# Nanobody design against a Serratia tetratricopeptide repeat protein

The target was a tetratricopeptide repeat protein from *Serratia*, possibly a single domain of it; such repeats are stacked helices that often serve as protein-docking surfaces. The binder was a nanobody, numbered here sequentially along the chain shown. Structures and outcomes alike were computed: each effect is a structure prediction model's judgment of the interface, and none has been tested in the laboratory.

Target: MNLAGHCQAEHGSSPVAECIRQFETAARQGNAQAQLMLARWYQTQPAGEKTALSWLQKAAAQGEPAALALMARRHETGNGVEPSPAIARREYRQSAALGNPQAQRWLAEHSEGTEKLMWYQKAAQVGDVAAQRWLS

Starting binder: QVQLQESGGGLVQAGGSLRLSCAASGITISTNNMAWYRQTPGKQRERIAIIFKDGRISYVDSVKGRFTISRDDAKNTMYLQMNSLIPEDTAVYYCNLYYDGFFDDEDFWGRGTQVTVSS

Modelled complex:
Amino acid sequence: MNLAGHCQAEHGSSPVAECIRQFETAARQGNAQAQLMLARWYQTQPAGEKTALSWLQKAAAQGEPAALALMARRHETGNGVEPSPAIARREYRQSAALGNPQAQRWLAEHSEGTEKLMWYQKAAQVGDVAAQRWLS
Amino acid sequence: QVQLQESGGGLVQAGGSLRLSCAASGITISTNNMAWYRQTPGKQRERIAIIFKDGRISYVDSVKGRFTISRDDAKNTMYLQMNSLIPEDTAVYYCNLYYDGFFDDEDFWGRGTQVTVSS
Repeated sequence: MNLAGHCQAEHGSSPVAECIRQFETAARQGNAQAQLMLARWYQTQPAGEKTALSWLQKAAAQGEPAALALMARRHETGNGVEPSPAIARREYRQSAALGNPQAQRWLAEHSEGTEKLMWYQKAAQVGDVAAQRWLS
Repeated sequence: QVQLQESGGGLVQAGGSLRLSCAASGITISTNNMAWYRQTPGKQRERIAIIFKDGRISYVDSVKGRFTISRDDAKNTMYLQMNSLIPEDTAVYYCNLYYDGFFDDEDFWGRGTQVTVSS
């Protein structure tokens, strides 16, 4: 869920900025979902790149599955971090083990044989459209 | 299927200019955040210019005044005009589309285009 849409729906004509500050308070208190949502918010803000990465790293350190997958994408491309295929694969495995369908699909695409089938089946069960298409 | 295809890279002498293009298919650029990144081997990929879906534009300091990002919504294509090039601009330049949906997000990347600035 993106933060801008959430805050607009919650507040109507009220300032969205106050809603975002409440999420910042929750994130500072350790709420991993708030940390993830803020990471996505700052990714779309001017000069927000470092702040986005900082919140993302905190969410991933707490094992938030989507944050682990997003950190893996960053390590795969070197976006804001030193590129490392080894770290990316480790983060994808952690995320997939926690049920993240994008990480499960990534492992399916980068595995062979029965492991490939297993990961596609897991991703499809939780709604990944590309995995559902592959199995059909 | 979303695809981004960069073009316009090449070899240019210092002081010269290049114009990069990023053609998008499978997704509309005018309702998404579009950015240019650059990367040297083994180093971090750096966002250097962004045009947000609401039309706001932002640059990093190292390219302000020299680079101009723009888009042509009818052609579904983003551009980067690079003027006054210096050897430090040598890098692979990547087109990025960041889809920030209500329930999910996704990065889309092109394959990159090499820009080499000789002294």

The site posed a mixed chemical problem. Its helices offered the target's positively charged R40, R73 and R105, polar Q43 and T44, and a little nonpolar surface at A66 and L70. Its loops added M1, N2 and the stretch from G78 to E82. A binder had to answer the charge without wasting the nonpolar patches.

In the starting design, framework residues Q39, Q44, R45 and R47 held the target's Q43, E49 and the loop from T77 to V81. F52 in CDR2 covered T44, Q45 and P46. CDR3 did the rest, with D100 and D105 pairing with arginines and F102 lying against M1. This design was the first reference.

## 1. D107N

Incorporating D107N was predicted to reduce affinity sharply, so the reference stayed. D107, late in CDR3, made only slight contact with the target's R73. With N107 the model found no placement it trusted, so the new contacts could not be read. A likely reason is charge: asparagine is similar in size to aspartate but lacks the negative charge that suits a neighboring arginine.

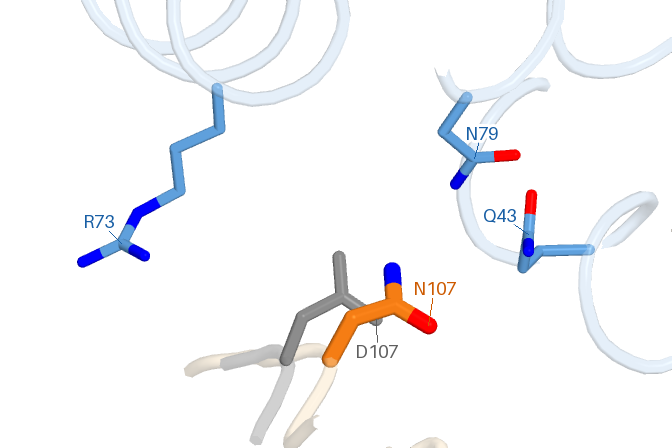
D107N close-up: old side chain gray, new one orange, target residues Q43, R73 and N79 blue. In every panel, a dashed line is a polar contact in that particular model; only those that persist from model to model count as bonds in the text.

## 2. D100L

D100L appeared detrimental to predicted binding, by a plain margin, and was not carried forward. In the reference, D100 in CDR3 formed a salt bridge with the target's R40, made a backbone hydrogen bond to N2 and packed against N2 and T44. L100 kept only packing, against N2 and R40. New contacts arose elsewhere, including a salt bridge from the binder's E106 to the target's R105, but they did not make up the difference. Leucine probably suited this spot less because it cannot answer R40's charge.

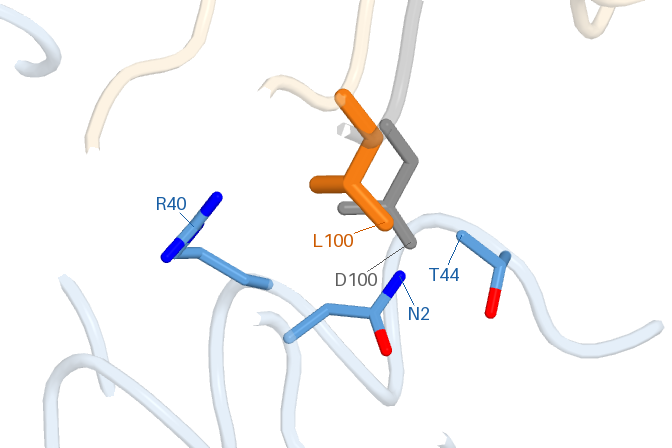
D100L close-up, with target residues N2, R40 and T44.

## 3. S58Y

My guess, following the model, was that S58Y left binding about unchanged; the reference stayed. S58, in CDR2, only grazed the target's P46. Y58 packed against both P46 and A47, yet this larger contact brought no predicted gain. The contacts do not explain why.

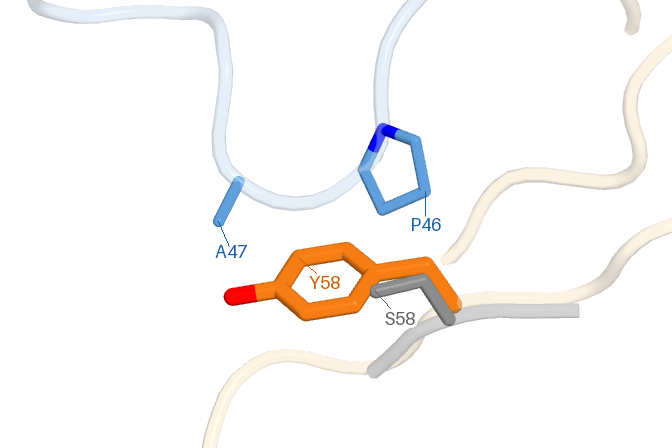
S58Y close-up, with target residues P46 and A47.

## 4. I57T, Y99F and D100I

If I57T, Y99F and D100I were made together, binding would probably be badly compromised, according to the model. The reference was retained. I57 in CDR2 and Y99 in CDR3 had no steady contact with the target, whereas D100 had its salt bridge to R40 and its backbone bond to N2. The triple variant had no reliable predicted placement. Losing the charge at 100 may have contributed, as D100L alone was also unfavorable, but the three effects could not be separated.

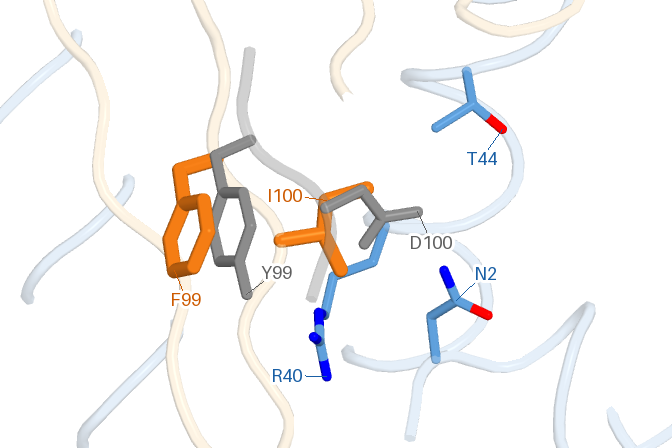
Close-up of D100I and Y99F, with target residues N2, R40 and T44.

## 5. G101E

The G101E variant looked like a far worse predicted binder than the reference, which therefore stood. G101, in CDR3, had no side chain to offer; its backbone hydrogen-bonded to the target's N2 and R40. With E101, the model could not place the binder confidently. The added bulk probably disturbed this close backbone contact, even though glutamate's charge could in principle suit R40.

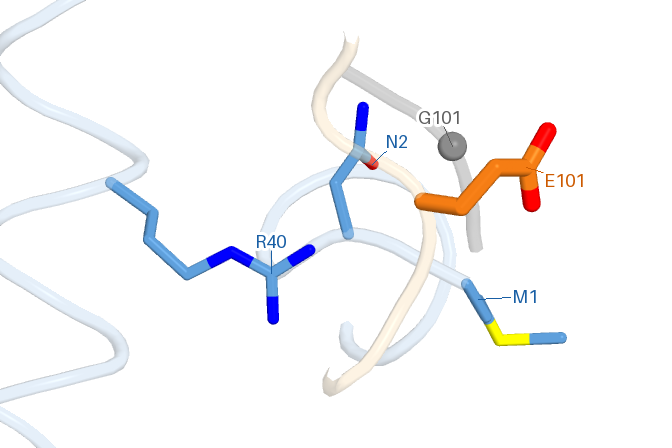
G101E close-up, with target residues M1, N2 and R40.

## 6. R56Y, F103M and D105E

Incorporating R56Y, F103M and D105E together was predicted to reduce affinity greatly, and none was kept. R56 in CDR2 lightly touched the target's T44 and P46, and F103 in CDR3 did the same with M1 and R40. D105 was more engaged, packing on R40 and forming salt bridges with R40 and R73. D105E preserved the negative charge but lengthened the side chain. The model gave no dependable pose, so the contacts could not show which mutation was responsible.

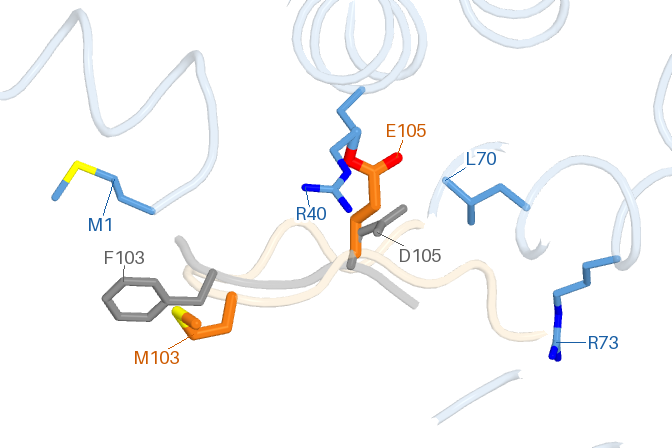
Close-up of D105E and F103M, with target residues M1, R40, L70 and R73.

## 7. D100S, G101K and D107T

The combination of D100S, G101K and D107T appeared strongly detrimental to predicted binding, leaving the reference in place. It replaced two acids near the target's arginines, D100 by R40 and D107 by R73, and put a long, positively charged side chain at G101, whose backbone met N2 and R40. Less negative charge and more positive charge beside arginines was a plausible cause. The variant's own contacts were unresolved, and no single mutation could be blamed.

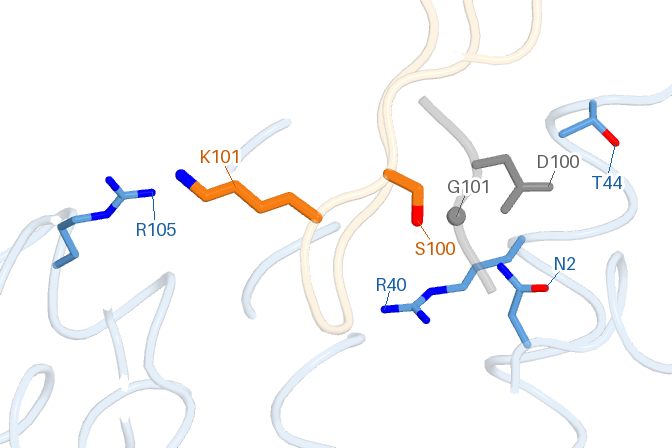
Close-up of D100S and G101K, with target residues N2, R40, T44 and R105.

## 8. R56G, G101R and D107G

My guess, again from the model, was that R56G, G101R and D107G together weakened binding severely. The reference did not change. R56 had touched T44 and P46 only lightly, and D107 had done the same with R73, while G101 had made backbone bonds to N2 and R40. No trustworthy pose emerged for the variant. Bulk and positive charge at 101 were a possible problem, though the other two mutations could have contributed.

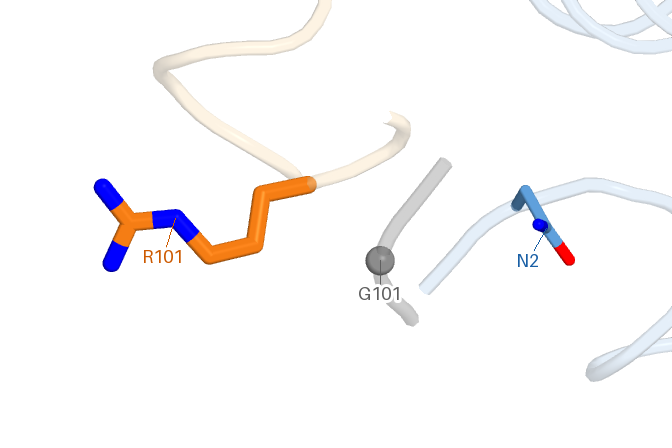
G101R close-up, with target residue N2.

## 9. G101L, F102H and E106Y

If G101L, F102H and E106Y were made together, predicted binding would probably be heavily compromised, so the reference was kept. Here the contacts could be read. L101 had no steady contact, losing glycine's backbone bonds to N2 and R40. H102 gave up F102's backbone pairing with M1 and N2 and its packing on M1 and G5, gaining one backbone bond to R40. Y106 did gain a hydrogen bond to R73 and packed on it, where E106 had barely reached. The loss of contact around the target's first residues probably outweighed that gain.

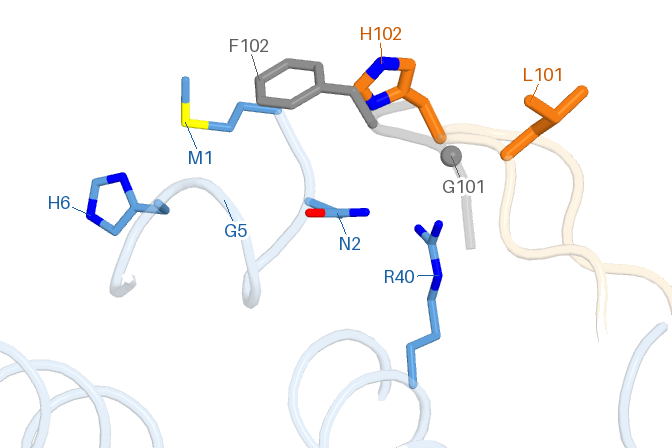
Close-up of F102H and G101L, with target residues M1, N2, G5, H6 and R40.

## 10. Y98W, F102Y and D105V

The variant with Y98W, F102Y and D105V looked like a better predicted binder than the reference, by a plain margin, and replaced it. All three positions lay in CDR3. W98 kept its packing on the target's Q43 and exchanged T44 for L70. V105 gave up D105's salt bridges to R40 and R73 but packed on R40 and L70. Y102 retained the backbone pairing with M1 and N2 and the packing on M1, though not on G5. D107 gained a backbone hydrogen bond to R73. More nonpolar contact at L70 may have helped, but the credit could not be divided among the three.

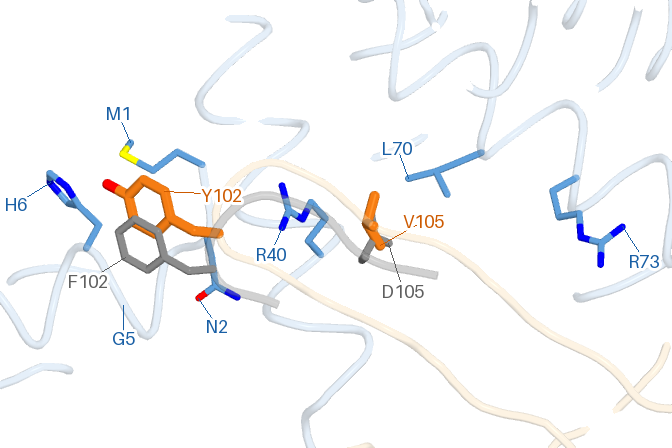
Close-up of F102Y and D105V, with target residues M1, N2, G5, H6, R40, L70 and R73.

## 11. D107K

Incorporating D107K into the new reference was predicted to reduce affinity drastically, and it was dropped. D107 now packed on the target's R73 and hydrogen-bonded to it through its backbone. K107 left the model without a confident placement. Putting a positive charge beside an arginine probably caused repulsion, consistent with the unfavorable D107N result.

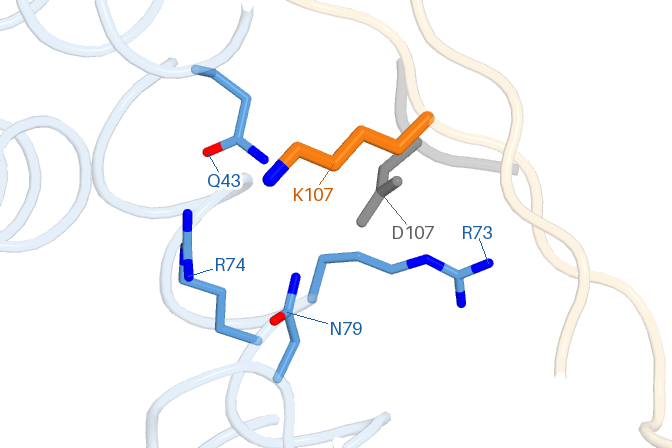
D107K close-up, laid onto the earlier design's pose, with target residues Q43, R73, R74 and N79.

## 12. F52H

F52H appeared highly detrimental to predicted binding, and the reference stood. F52, in CDR2, packed on the target's T44, Q45 and P46. H52 packed only on T44, while its side chain hydrogen-bonded to that residue's backbone. Elsewhere the binder lost R47's salt bridge with E49, along with D100's salt bridge to R40 and backbone bond to N2. The more polar ring was probably a poorer fit for this packing site.

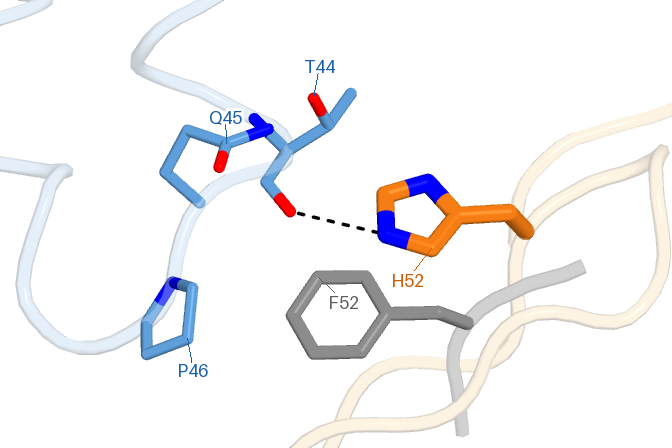
F52H close-up, with target residues T44, Q45 and P46.

## 13. Y102V

My guess, based on the prediction, was that Y102V weakened binding strongly; the reference was unchanged. Y102 in CDR3 packed on the target's M1, and its backbone paired with M1 and N2. The model reached no firm pose with V102. Valine is nonpolar but much smaller than tyrosine and has no aromatic ring, so it probably covered M1 less well.

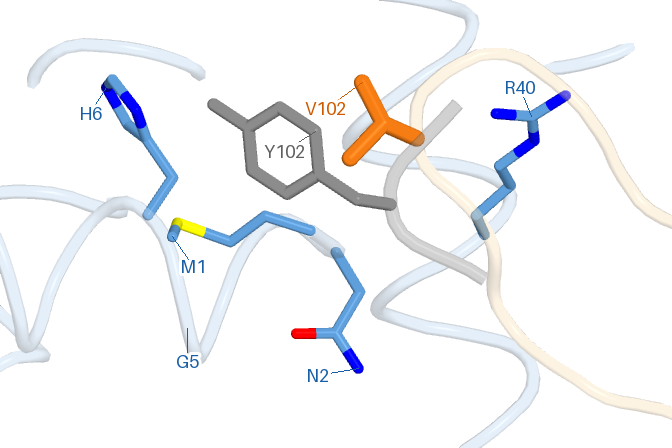
Y102V close-up, with target residues M1, N2, G5, H6 and R40.

## 14. E106D

If E106D were made, predicted binding would probably be severely compromised, so E106 stayed in the reference. This CDR3 residue formed a salt bridge with the target's R105. Aspartate carries the same charge on a shorter side chain and may not have reached R105 as well, but the variant's pose was too uncertain to check.

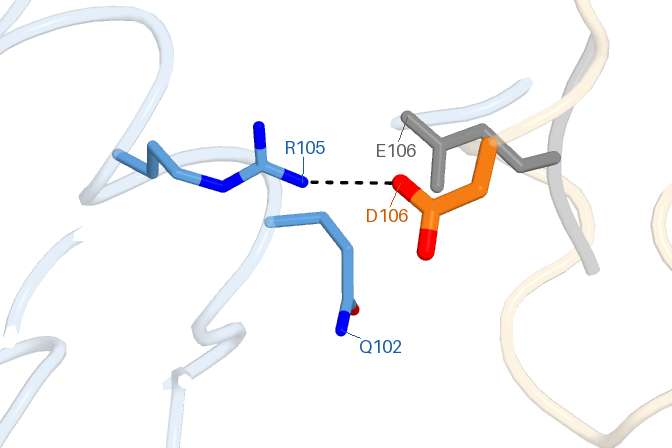
E106D close-up, with target residues Q102 and R105.

## 15. F52V

The F52V variant looked like a far better predicted binder than the reference and took its place. V52 packed on the target's T44 alone, giving up F52's contacts with Q45 and P46. I50, also in CDR2, now packed on T44, and E106 packed on Q102. Two backbone bonds to N2, from G101 and Y102, were lost. A compact nonpolar side chain seemed to suit T44 best, though the contacts only partly explain so large a gain.

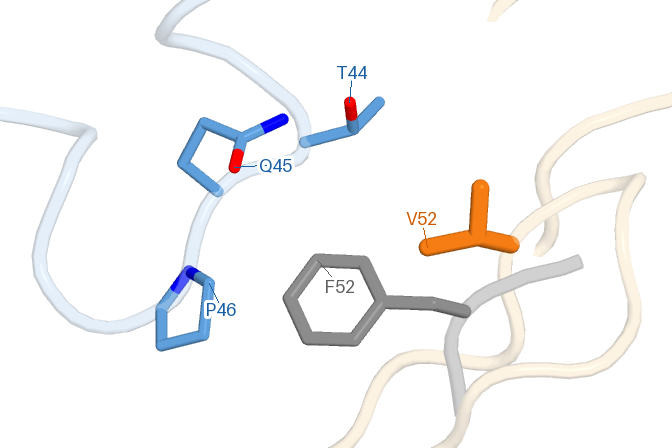
F52V close-up, with target residues T44, Q45 and P46.

## 16. F103G

Incorporating F103G was predicted to reduce affinity by a plain margin, so F103 remained. Both F103 and G103, in CDR3, only grazed the target's M1. The one recorded loss was the packing of the binder's W109 on R73. Replacing a large aromatic residue with glycine may have loosened the loop, but the direct contacts do not settle it.

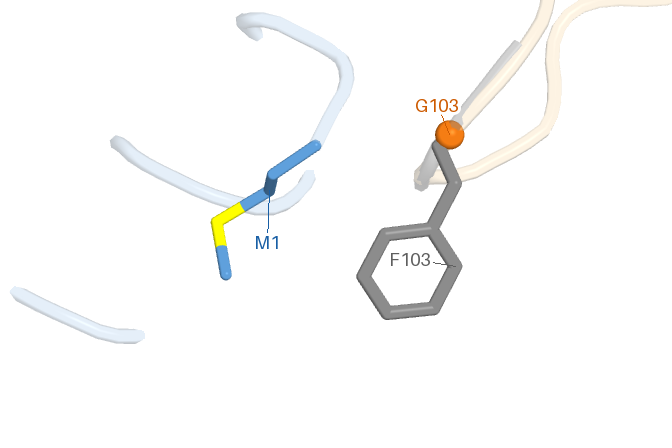
F103G close-up, with target residue M1.

## The final design

The best design overall was the reference set at the fifteenth trial, carrying F52V, Y98W, F102Y and D105V. It was predicted to bind far better than the starting design, with a confident interface.

Final binder: QVQLQESGGGLVQAGGSLRLSCAASGITISTNNMAWYRQTPGKQRERIAIIVKDGRISYVDSVKGRFTISRDDAKNTMYLQMNSLIPEDTAVYYCNLWYDGYFDVEDFWGRGTQVTVSS

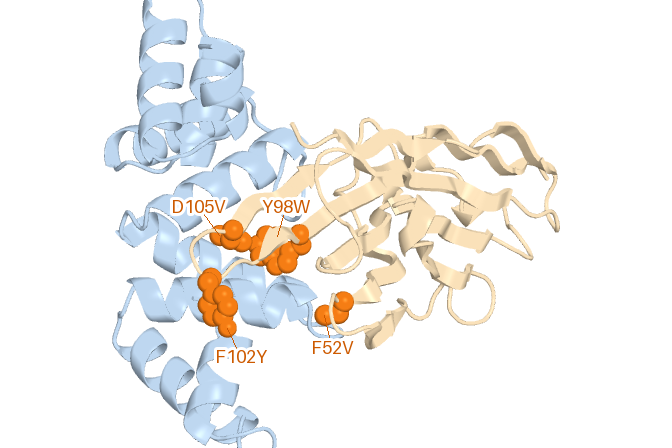
The whole final complex, target pale blue and binder pale orange, with side chains that differ from the start as orange spheres.

## What this target wants from a binder

The predictions favored negative charge where CDR3 met the target's arginines. D100 paired with R40, E106 with R105, and D107 lay against R73. Neutral or positive replacements at 107 were unfavorable, alone or in combination, and so were the uncharged ones tried at 100. At 106, length seemed to matter as well as charge. Position 105 was different: valine worked there within a successful combination, next to R40 and L70.

Nonpolar and aromatic side chains were favored in particular places. W98 covered Q43 and L70, and Y102 covered M1; both arrived alongside D105V, so their separate value remained unknown. At 52, a small nonpolar residue facing T44 was preferred to phenylalanine, and histidine fared worst. F103 was worth keeping despite its slight contact.

G101 was best left as glycine: E101 was unfavorable alone, as were the larger residues tried in combinations. The framework contacts from R45 to T77 and G78, and from R47 to Q43 and E49, persisted in the final design and deserved preserving, though neither residue was itself mutated. Extra surface contact was no guarantee of improvement, as S58Y showed.